The target is an A-factor biosynthesis hotdog domain-containing protein from Archangiaceae, and the sequence used here may be just one domain of it. Its binding site combines an exposed strand edge, a neighbouring helix and the partly hydrophobic surface between them.

Target sequence: MQEAMLIEDGVDGRDTPGVVDEVPAGVLEKLKEWVKTFDPSARLQLPRHLVHKSDPRNVFIARLERVSEARPDELAAQLIFDPTHPYHFEHPQDHVPGMMLMEAGRQLGLAVTHLFYGVALDAMFVLNDVKARFRRFAELGEPVFVYSAVHEKEYRRGRLISMRQAGLFIQRGEFLGSMEGSWSVYDRRLMERLRRRPRPGDGSATSRPMTAPATE

The starting design, a 72-residue minibinder: MYFDDDSWEIIRAILSALDSDLDDDDDDDDDDDDYIYDLEVYFKQEDDDDDGDFYYQLTIRINGTEYSFRFS

Computed backbone of the complex, before any changes:
Amino acid sequence: MQEAMLIEDGVDGRDTPGVVDEVPAGVLEKLKEWVKTFDPSARLQLPRHLVHKSDPRNVFIARLERVSEARPDELAAQLIFDPTHPYHFEHPQDHVPGMMLMEAGRQLGLAVTHLFYGVALDAMFVLNDVKARFRRFAELGEPVFVYSAVHEKEYRRGRLISMRQAGLFIQRGEFLGSMEGSWSVYDRRLMERLRRRPRPGDGSATSRPMTAPATE
Amino acid sequence: MYFDDDSWEIIRAILSALDSDLDDDDDDDDDDDDYIYDLEVYFKQEDDDDDGDFYYQLTIRINGTEYSFRFS
């Protein structure tokens, strides 16, 4: 039962502020209750706009909740993967590729930011860094959960301008891996003004990715 | 929308290519239960020097082998 409490390298299992390296026992209990209520025939998933996708088949988050009101920066999520998706499963495989887990982590960061930190759906997100580590394949047909915590929140005039989120990926009570990232949030119109391309002949535009992704 | 499709798509494309390379093992006696796919990915915008220029560092480590990519 408590054996599902994992440490990324098996070193220390402390719940350190701003770092997630183990799943607290109370969270494990919550995930076990979610397994009991899991209905694979229910097509539960977040609305596509919360994860910035155009095609609902590319939405990998099924459930997303705060762990408790007493710890509002700790989140539990259930992932969903469609094994019949032609782009992601063109090769016959029994497992979820690591890149799909990373995309789910990206979507989780977006959804958490919008749902729990009051950020407008059209805000511009700038990725500052990401680190991911995966030590096990995720099996298709079994629910994958993510326990995560938000830290390093910065506010200006009561509005979130940046945060960091670290999460642990769990399946069958076992640790699959972890992902952590930090991003900044900007008003879309302000960001578009600040990202105007350099003048011709001034530096290499290819050396500074300047994107306004609206696809998906 | 700036959870940066170009940067993320680069990360995704490289991971997909490396993941496909790992799947090209001709050995069909798979024992997937014992294989631990040790994957680390690190991506960060870094300051190149005093000139105010930036580059992006992507480091991917697969089963002890490290791949390093720099974009500027």

All the structures and outcomes here are model predictions, and none has been tested experimentally.

At the start, binder residues L39, V41 and F43 made backbone hydrogen bonds to the target's F134, A132 and V130, pairing strand with strand. The binder's first helix lay against the target's M99, M102, E103 and R106. At each step, a script made two substitutions in the parent, meaning the best design so far.

The first step was I36→V + Y56→D. I36, in a loop, grazed the target's R135, while Y56, on the second strand, had no lasting contact. The predicted strength of binding persisted, and the parent stayed. Neither new residue engaged the target steadily, which probably explains why even trading an aromatic ring for an acid mattered little.

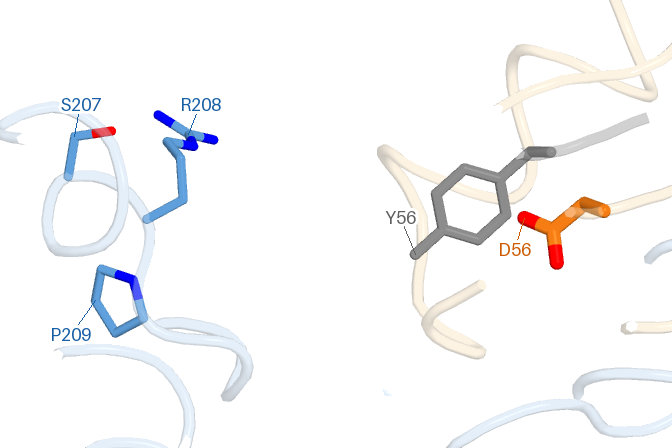
Y56→D beside target residues S207, R208 and P209, with the old side chain gray, the new one orange and the target's residues blue. In every panel, a dashed line is a polar contact in that particular model; the text counts only contacts that most of the models share.

Next came M1→R + L39→M. M1 sat free of the target, and L39 paired with the backbone of its F134. Between parent and variant, neither was the better predicted binder, so the parent was kept. R1 found no partner. In a shifted pose, M39 preserved the backbone bond and packed against the target's G98 and F134, suggesting that methionine can stand in for the similarly sized leucine.

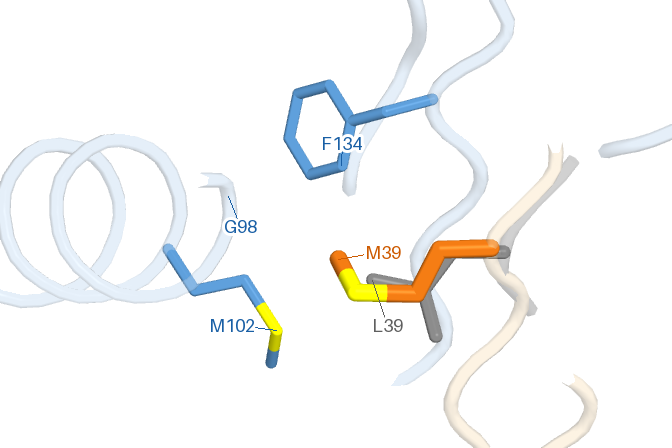
L39→M with target residues G98, M102 and F134.

Step three, Y37→Q + Y56→F, replaced a loop tyrosine resting on the target's F137 and again changed the unengaged Y56. The prediction was essentially no change in affinity, and neither substitution was kept. The binder moved, and Q37 only brushed the target's F134, R135 and R136. The aromatic contact from position 37 appeared dispensable.

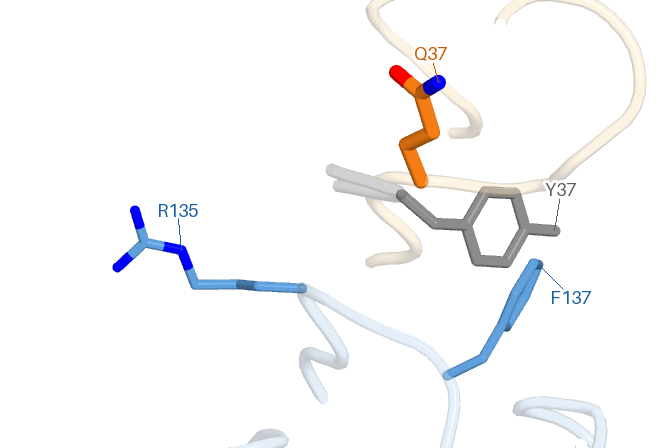
Y37→Q with target residues R135 and F137.

In Y2→F + E40→L, the old tyrosine lay on the target's M124 and V126, and the glutamate formed a salt bridge with its R133. The variant was expected to bind about as well as the parent, which remained in place. With the pose altered, F2 made only glancing contacts, while L40 packed on the target's D15 and R133. Nonpolar packing may have made up for the lost charge pair.

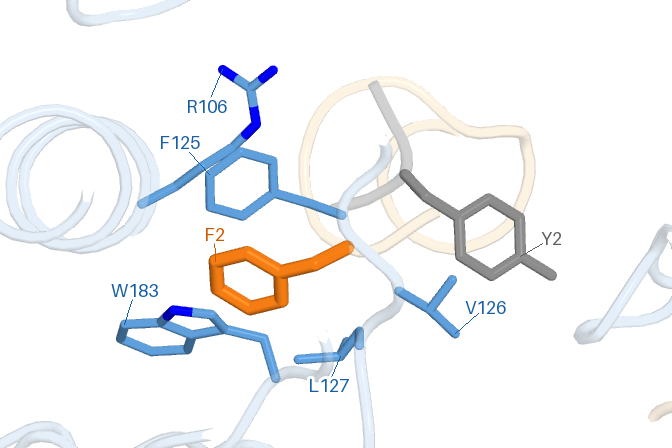
Y2→F with target residues R106, F125, V126, L127 and W183, the old binder laid onto the new pose.

D6→T + F43→Y changed a helix residue with no steady contact and a strand residue that packed on the target's L127 and bonded to its V130 backbone. The pair was predicted to preserve affinity and was not carried forward. Despite a shift in pose, Y43 kept both interactions and added packing on V130, so there seemed to be room for its hydroxyl. T6 merely skimmed the target's T206.

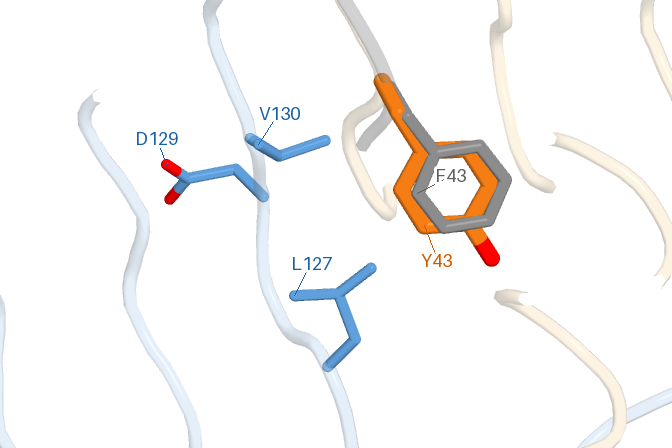
F43→Y with target residues L127, D129 and V130.

Step six changed the first helix with W8→F + R12→Y. W8 packed against the target's M102, R106 and M179 and hydrogen-bonded to its E103, while R12 scarcely reached M99 and E103. The predicted strength of binding grew, and the variant became the parent.

As the binder resettled, F8 retained the tryptophan's packing partners and added the target's L127 and V130. Y12 packed on M99 and E103 and hydrogen-bonded to E103, including its backbone. A plausible reading is that the smaller ring fitted the hydrophobic patch while tyrosine took over the polar role, though neither substitution was tried alone.

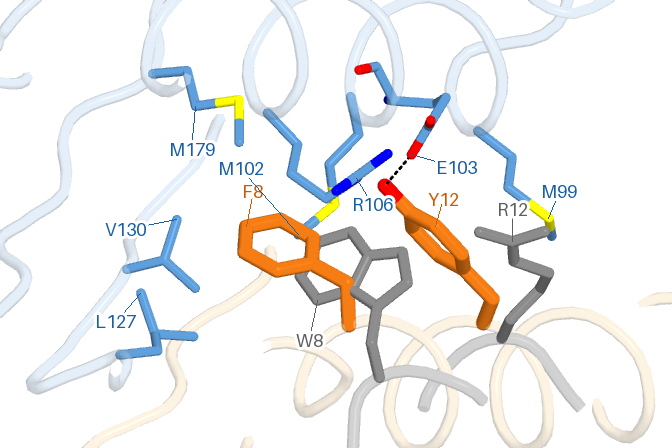
W8→F + R12→Y with target residues M99, M102, E103, R106, L127, V130 and M179.

F8→V + V41→L then altered two residues that both touched the target's M102. F8 also reached across to its strand, and V41 paired with its A132 backbone. The parent was by far the better predicted binder and was retained. The variant could not be placed with confidence, so its contacts are unknown. Valine may have left a cavity, or leucine may have crowded the strand pairing.

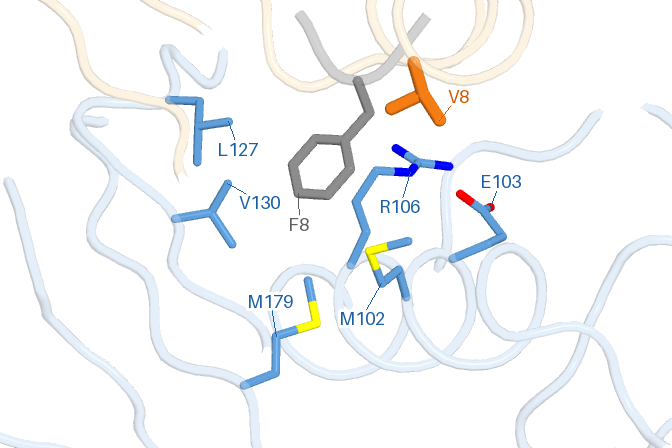
F8→V with target residues M102, E103, R106, L127, V130 and M179.

In I36→Y + L39→A, the isoleucine lightly touched the target's F137, and the leucine made the backbone bond to its F134. The result was a predicted loss in affinity, and the pair was dropped. Y36 had no steady partner. A39 kept the backbone bond, but the pose moved and the binder's F8 lost the target's V130 and M179. Leucine's bulk may help seat the binder, although the substitution at 36 could also have contributed.

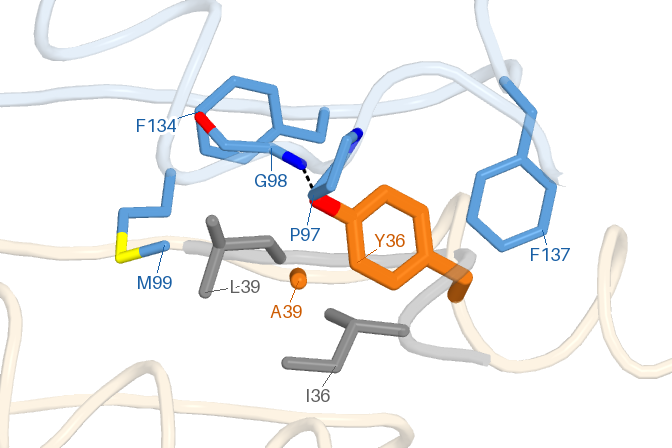
I36→Y + L39→A with target residues P97, G98, M99, F134 and F137.

Step nine, E40→K + E46→L, removed two acids from the first strand. E40 packed against the target's R133 and formed a salt bridge with it, whereas E46 had no regular contact. The variant was expected to bind far worse, so the parent stood. No reliable pose emerged. Since leucine had been tolerated at 40, repulsion between lysine and R133 is a likelier cause than losing the salt bridge, but E46→L cannot be ruled out.

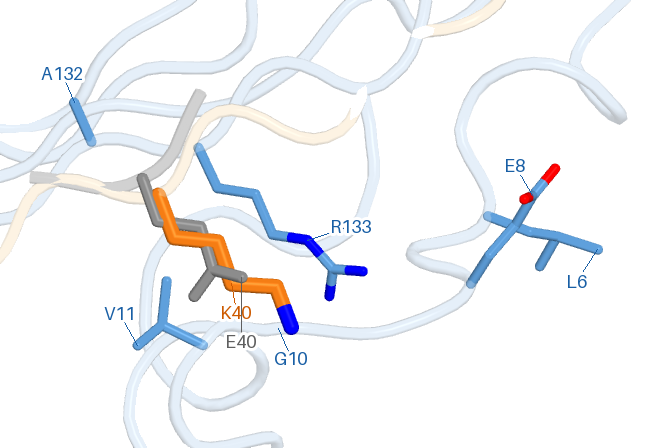
E40→K with target residues L6, E8, G10, V11, A132 and R133.

D5→T + Y12→D returned to the helix, where D5 grazed the target's H52 and Y12 lay on its M99 and E103, hydrogen-bonding to the latter. The pair was predicted to lower affinity and was set aside. In the shifted pose, T5 brushed H52 and R106, and D12 kept only the M99 contact. Aspartate probably suits this spot poorly, being short and carrying the same charge as E103.

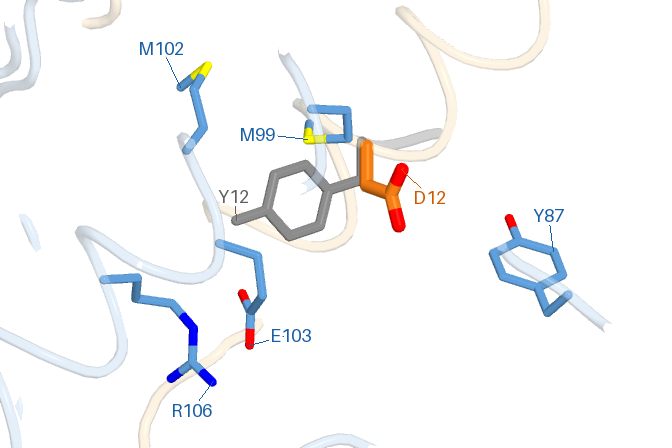
Y12→D with target residues Y87, M99, M102, E103 and R106.

L39→N + Q45→H changed both ends of the paired strand, where the old residues bonded to the backbones of the target's F134 and N128, respectively. The predicted strength of binding shrank, leaving the parent unchanged. Both bonds survived, and H45 added packing on N128. However, the binder shifted and its Y12 lost some of its hold on the target's E103. Together with the alanine and methionine variants, this suggests that position 39 prefers a sizeable hydrophobic side chain.

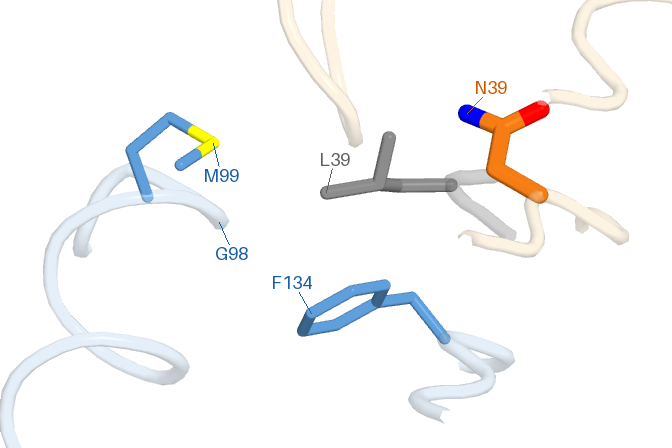
L39→N with target residues G98, M99 and F134.

Step twelve, D4→M + D6→E, changed the start of the helix. D4 made only faint contact with the target's F125, and D6 had no steady partner. The variant was the better predicted binder by a wide margin and became the parent.

M4 packed among the target's L110, F125, L127 and W183 and made a backbone hydrogen bond to F125. E6 formed a salt bridge with the target's R195, and the binder's M1 and F3 gained packing nearby, though Y42 and F43 lost some. A flexible, nonpolar methionine probably suits that hydrophobic cluster far better than aspartate, while glutamate has the extra length to reach the arginine. Their separate shares are unknown.

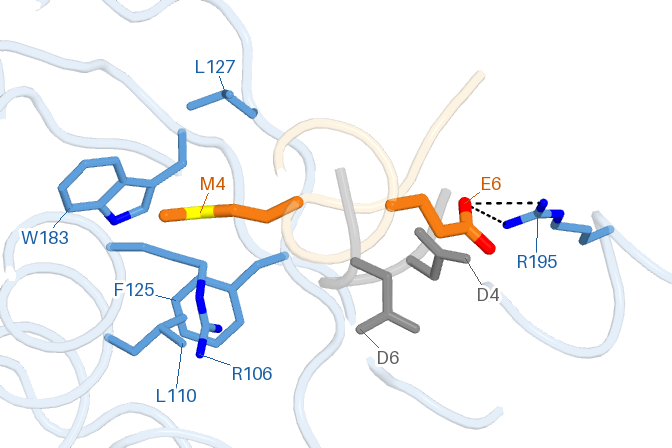
D4→M + D6→E with target residues R106, L110, F125, L127, W183 and R195, the old binder laid onto the new pose.

E9→A + D38→S replaced a helix glutamate with no lasting contact and a loop aspartate that brushed the target's F134 and R135. The prediction showed no real change in affinity, and the parent was kept. A9 stayed unengaged and S38 made the same light contacts, so neither acid seemed to be doing much at the interface.

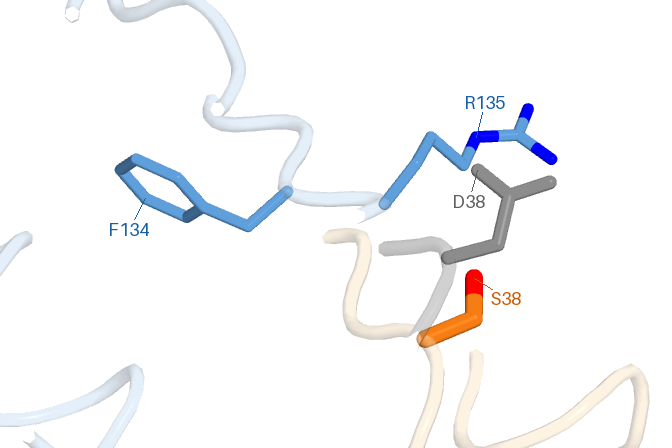
D38→S with target residues F134 and R135.

In Y37→L + E40→D, the tyrosine rested on the target's F137 and the glutamate on its R133. The variant was expected to bind much like the parent and was not adopted. L37 still packed on F137, while D40 formed a salt bridge with the target's R135. With two arginines nearby, an acid here apparently had a choice of partners.

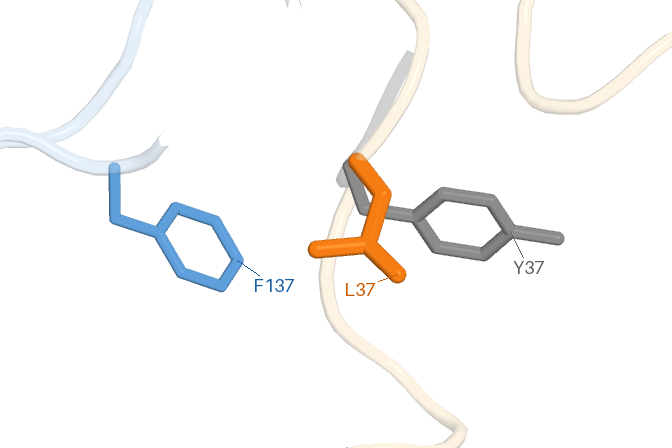
Y37→L with target residue F137.

F3→T + E40→D paired the same shortening of the acid beside R133 with replacement of a ring that packed on the target's M124, V126, M191 and R195. The pair was predicted to preserve affinity, and the parent stayed. T3 and D40 made only marginal contacts, while the binder's D5 gained packing and a hydrogen bond with the target's H52. The contacts do not clearly explain why so much packing could be spared.

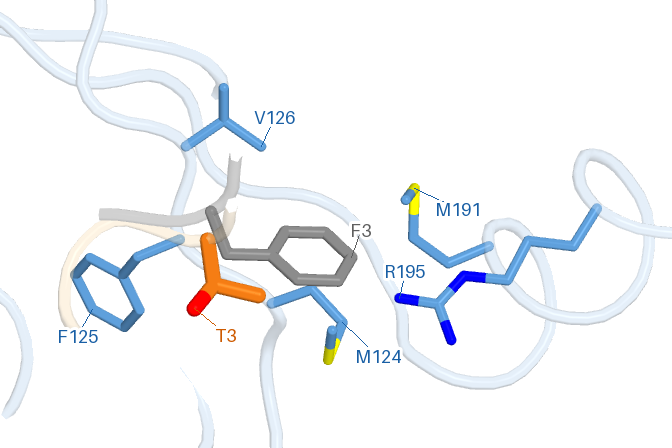
F3→T with target residues M124, F125, V126, M191 and R195.

In F8→N + V41→I, the phenylalanine packed on the target's R106, L127, V130 and M179, and the valine touched its M102 and paired with A132. The predicted strength of binding shrank sharply, and the variant was discarded. I41 kept the valine's contacts, but N8 offered only a hydrogen bond to the target's E103. The pose shifted, and the binder's M4 and Q45 lost contacts with L127. Losing the ring is the likeliest cause, as with valine at 8, although position 41 changed both times.

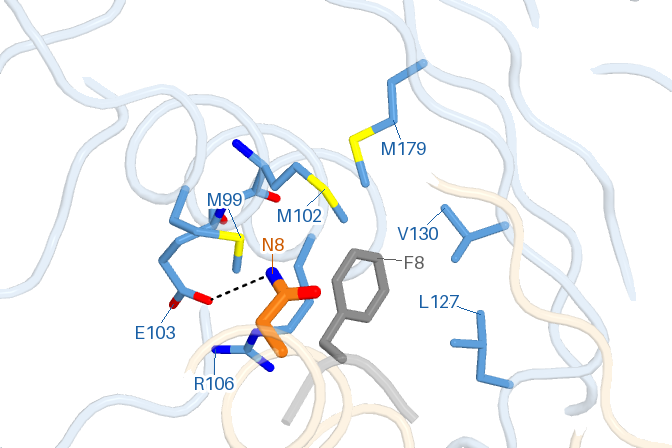
F8→N with target residues M99, M102, E103, R106, L127, V130 and M179.

The best design overall came from step twelve and carried D4→M + D6→E + W8→F + R12→Y. It was predicted to bind far better than the starting design, with a confidently modelled interface.

Final sequence: MYFMDESFEIIYAILSALDSDLDDDDDDDDDDDDYIYDLEVYFKQEDDDDDGDFYYQLTIRINGTEYSFRFS

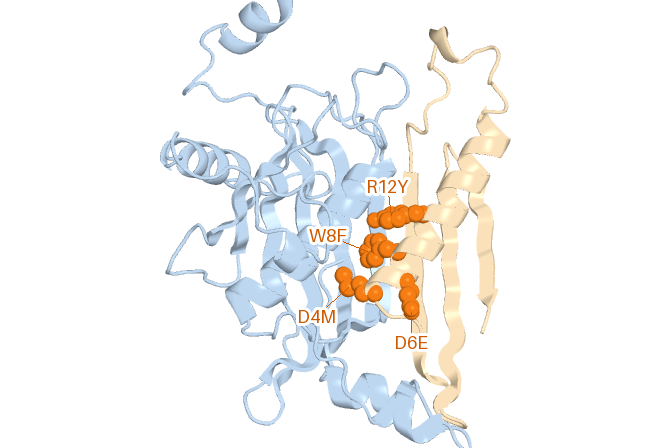
The whole final complex, with the target pale blue, the binder pale orange and the side chains that differ from the start as orange spheres.

Against this target, the predictions favor a binder strand that pairs with the exposed edge through positions 39, 41, 43 and 45, alongside a helix that covers the adjacent hydrophobic surface. On that helix they favor methionine at 4 for the target's L110, F125, L127 and W183, phenylalanine at 8 for its L127, V130 and M179, and tyrosine at 12 for its M99 and E103. Acids at 5 and 6 complement the target's R106 and R195. On the strand, the preferred residues are leucine or methionine at 39, valine at 41 and an aromatic at 43, while positions 3, 37, 38 and 56 appear forgiving.

Because the substitutions came in pairs, the cautions are inferences. The predictions argue against small or polar side chains at 8 and 39, an acid at 12 facing the target's E103, and a positive charge at 40 beside its R133.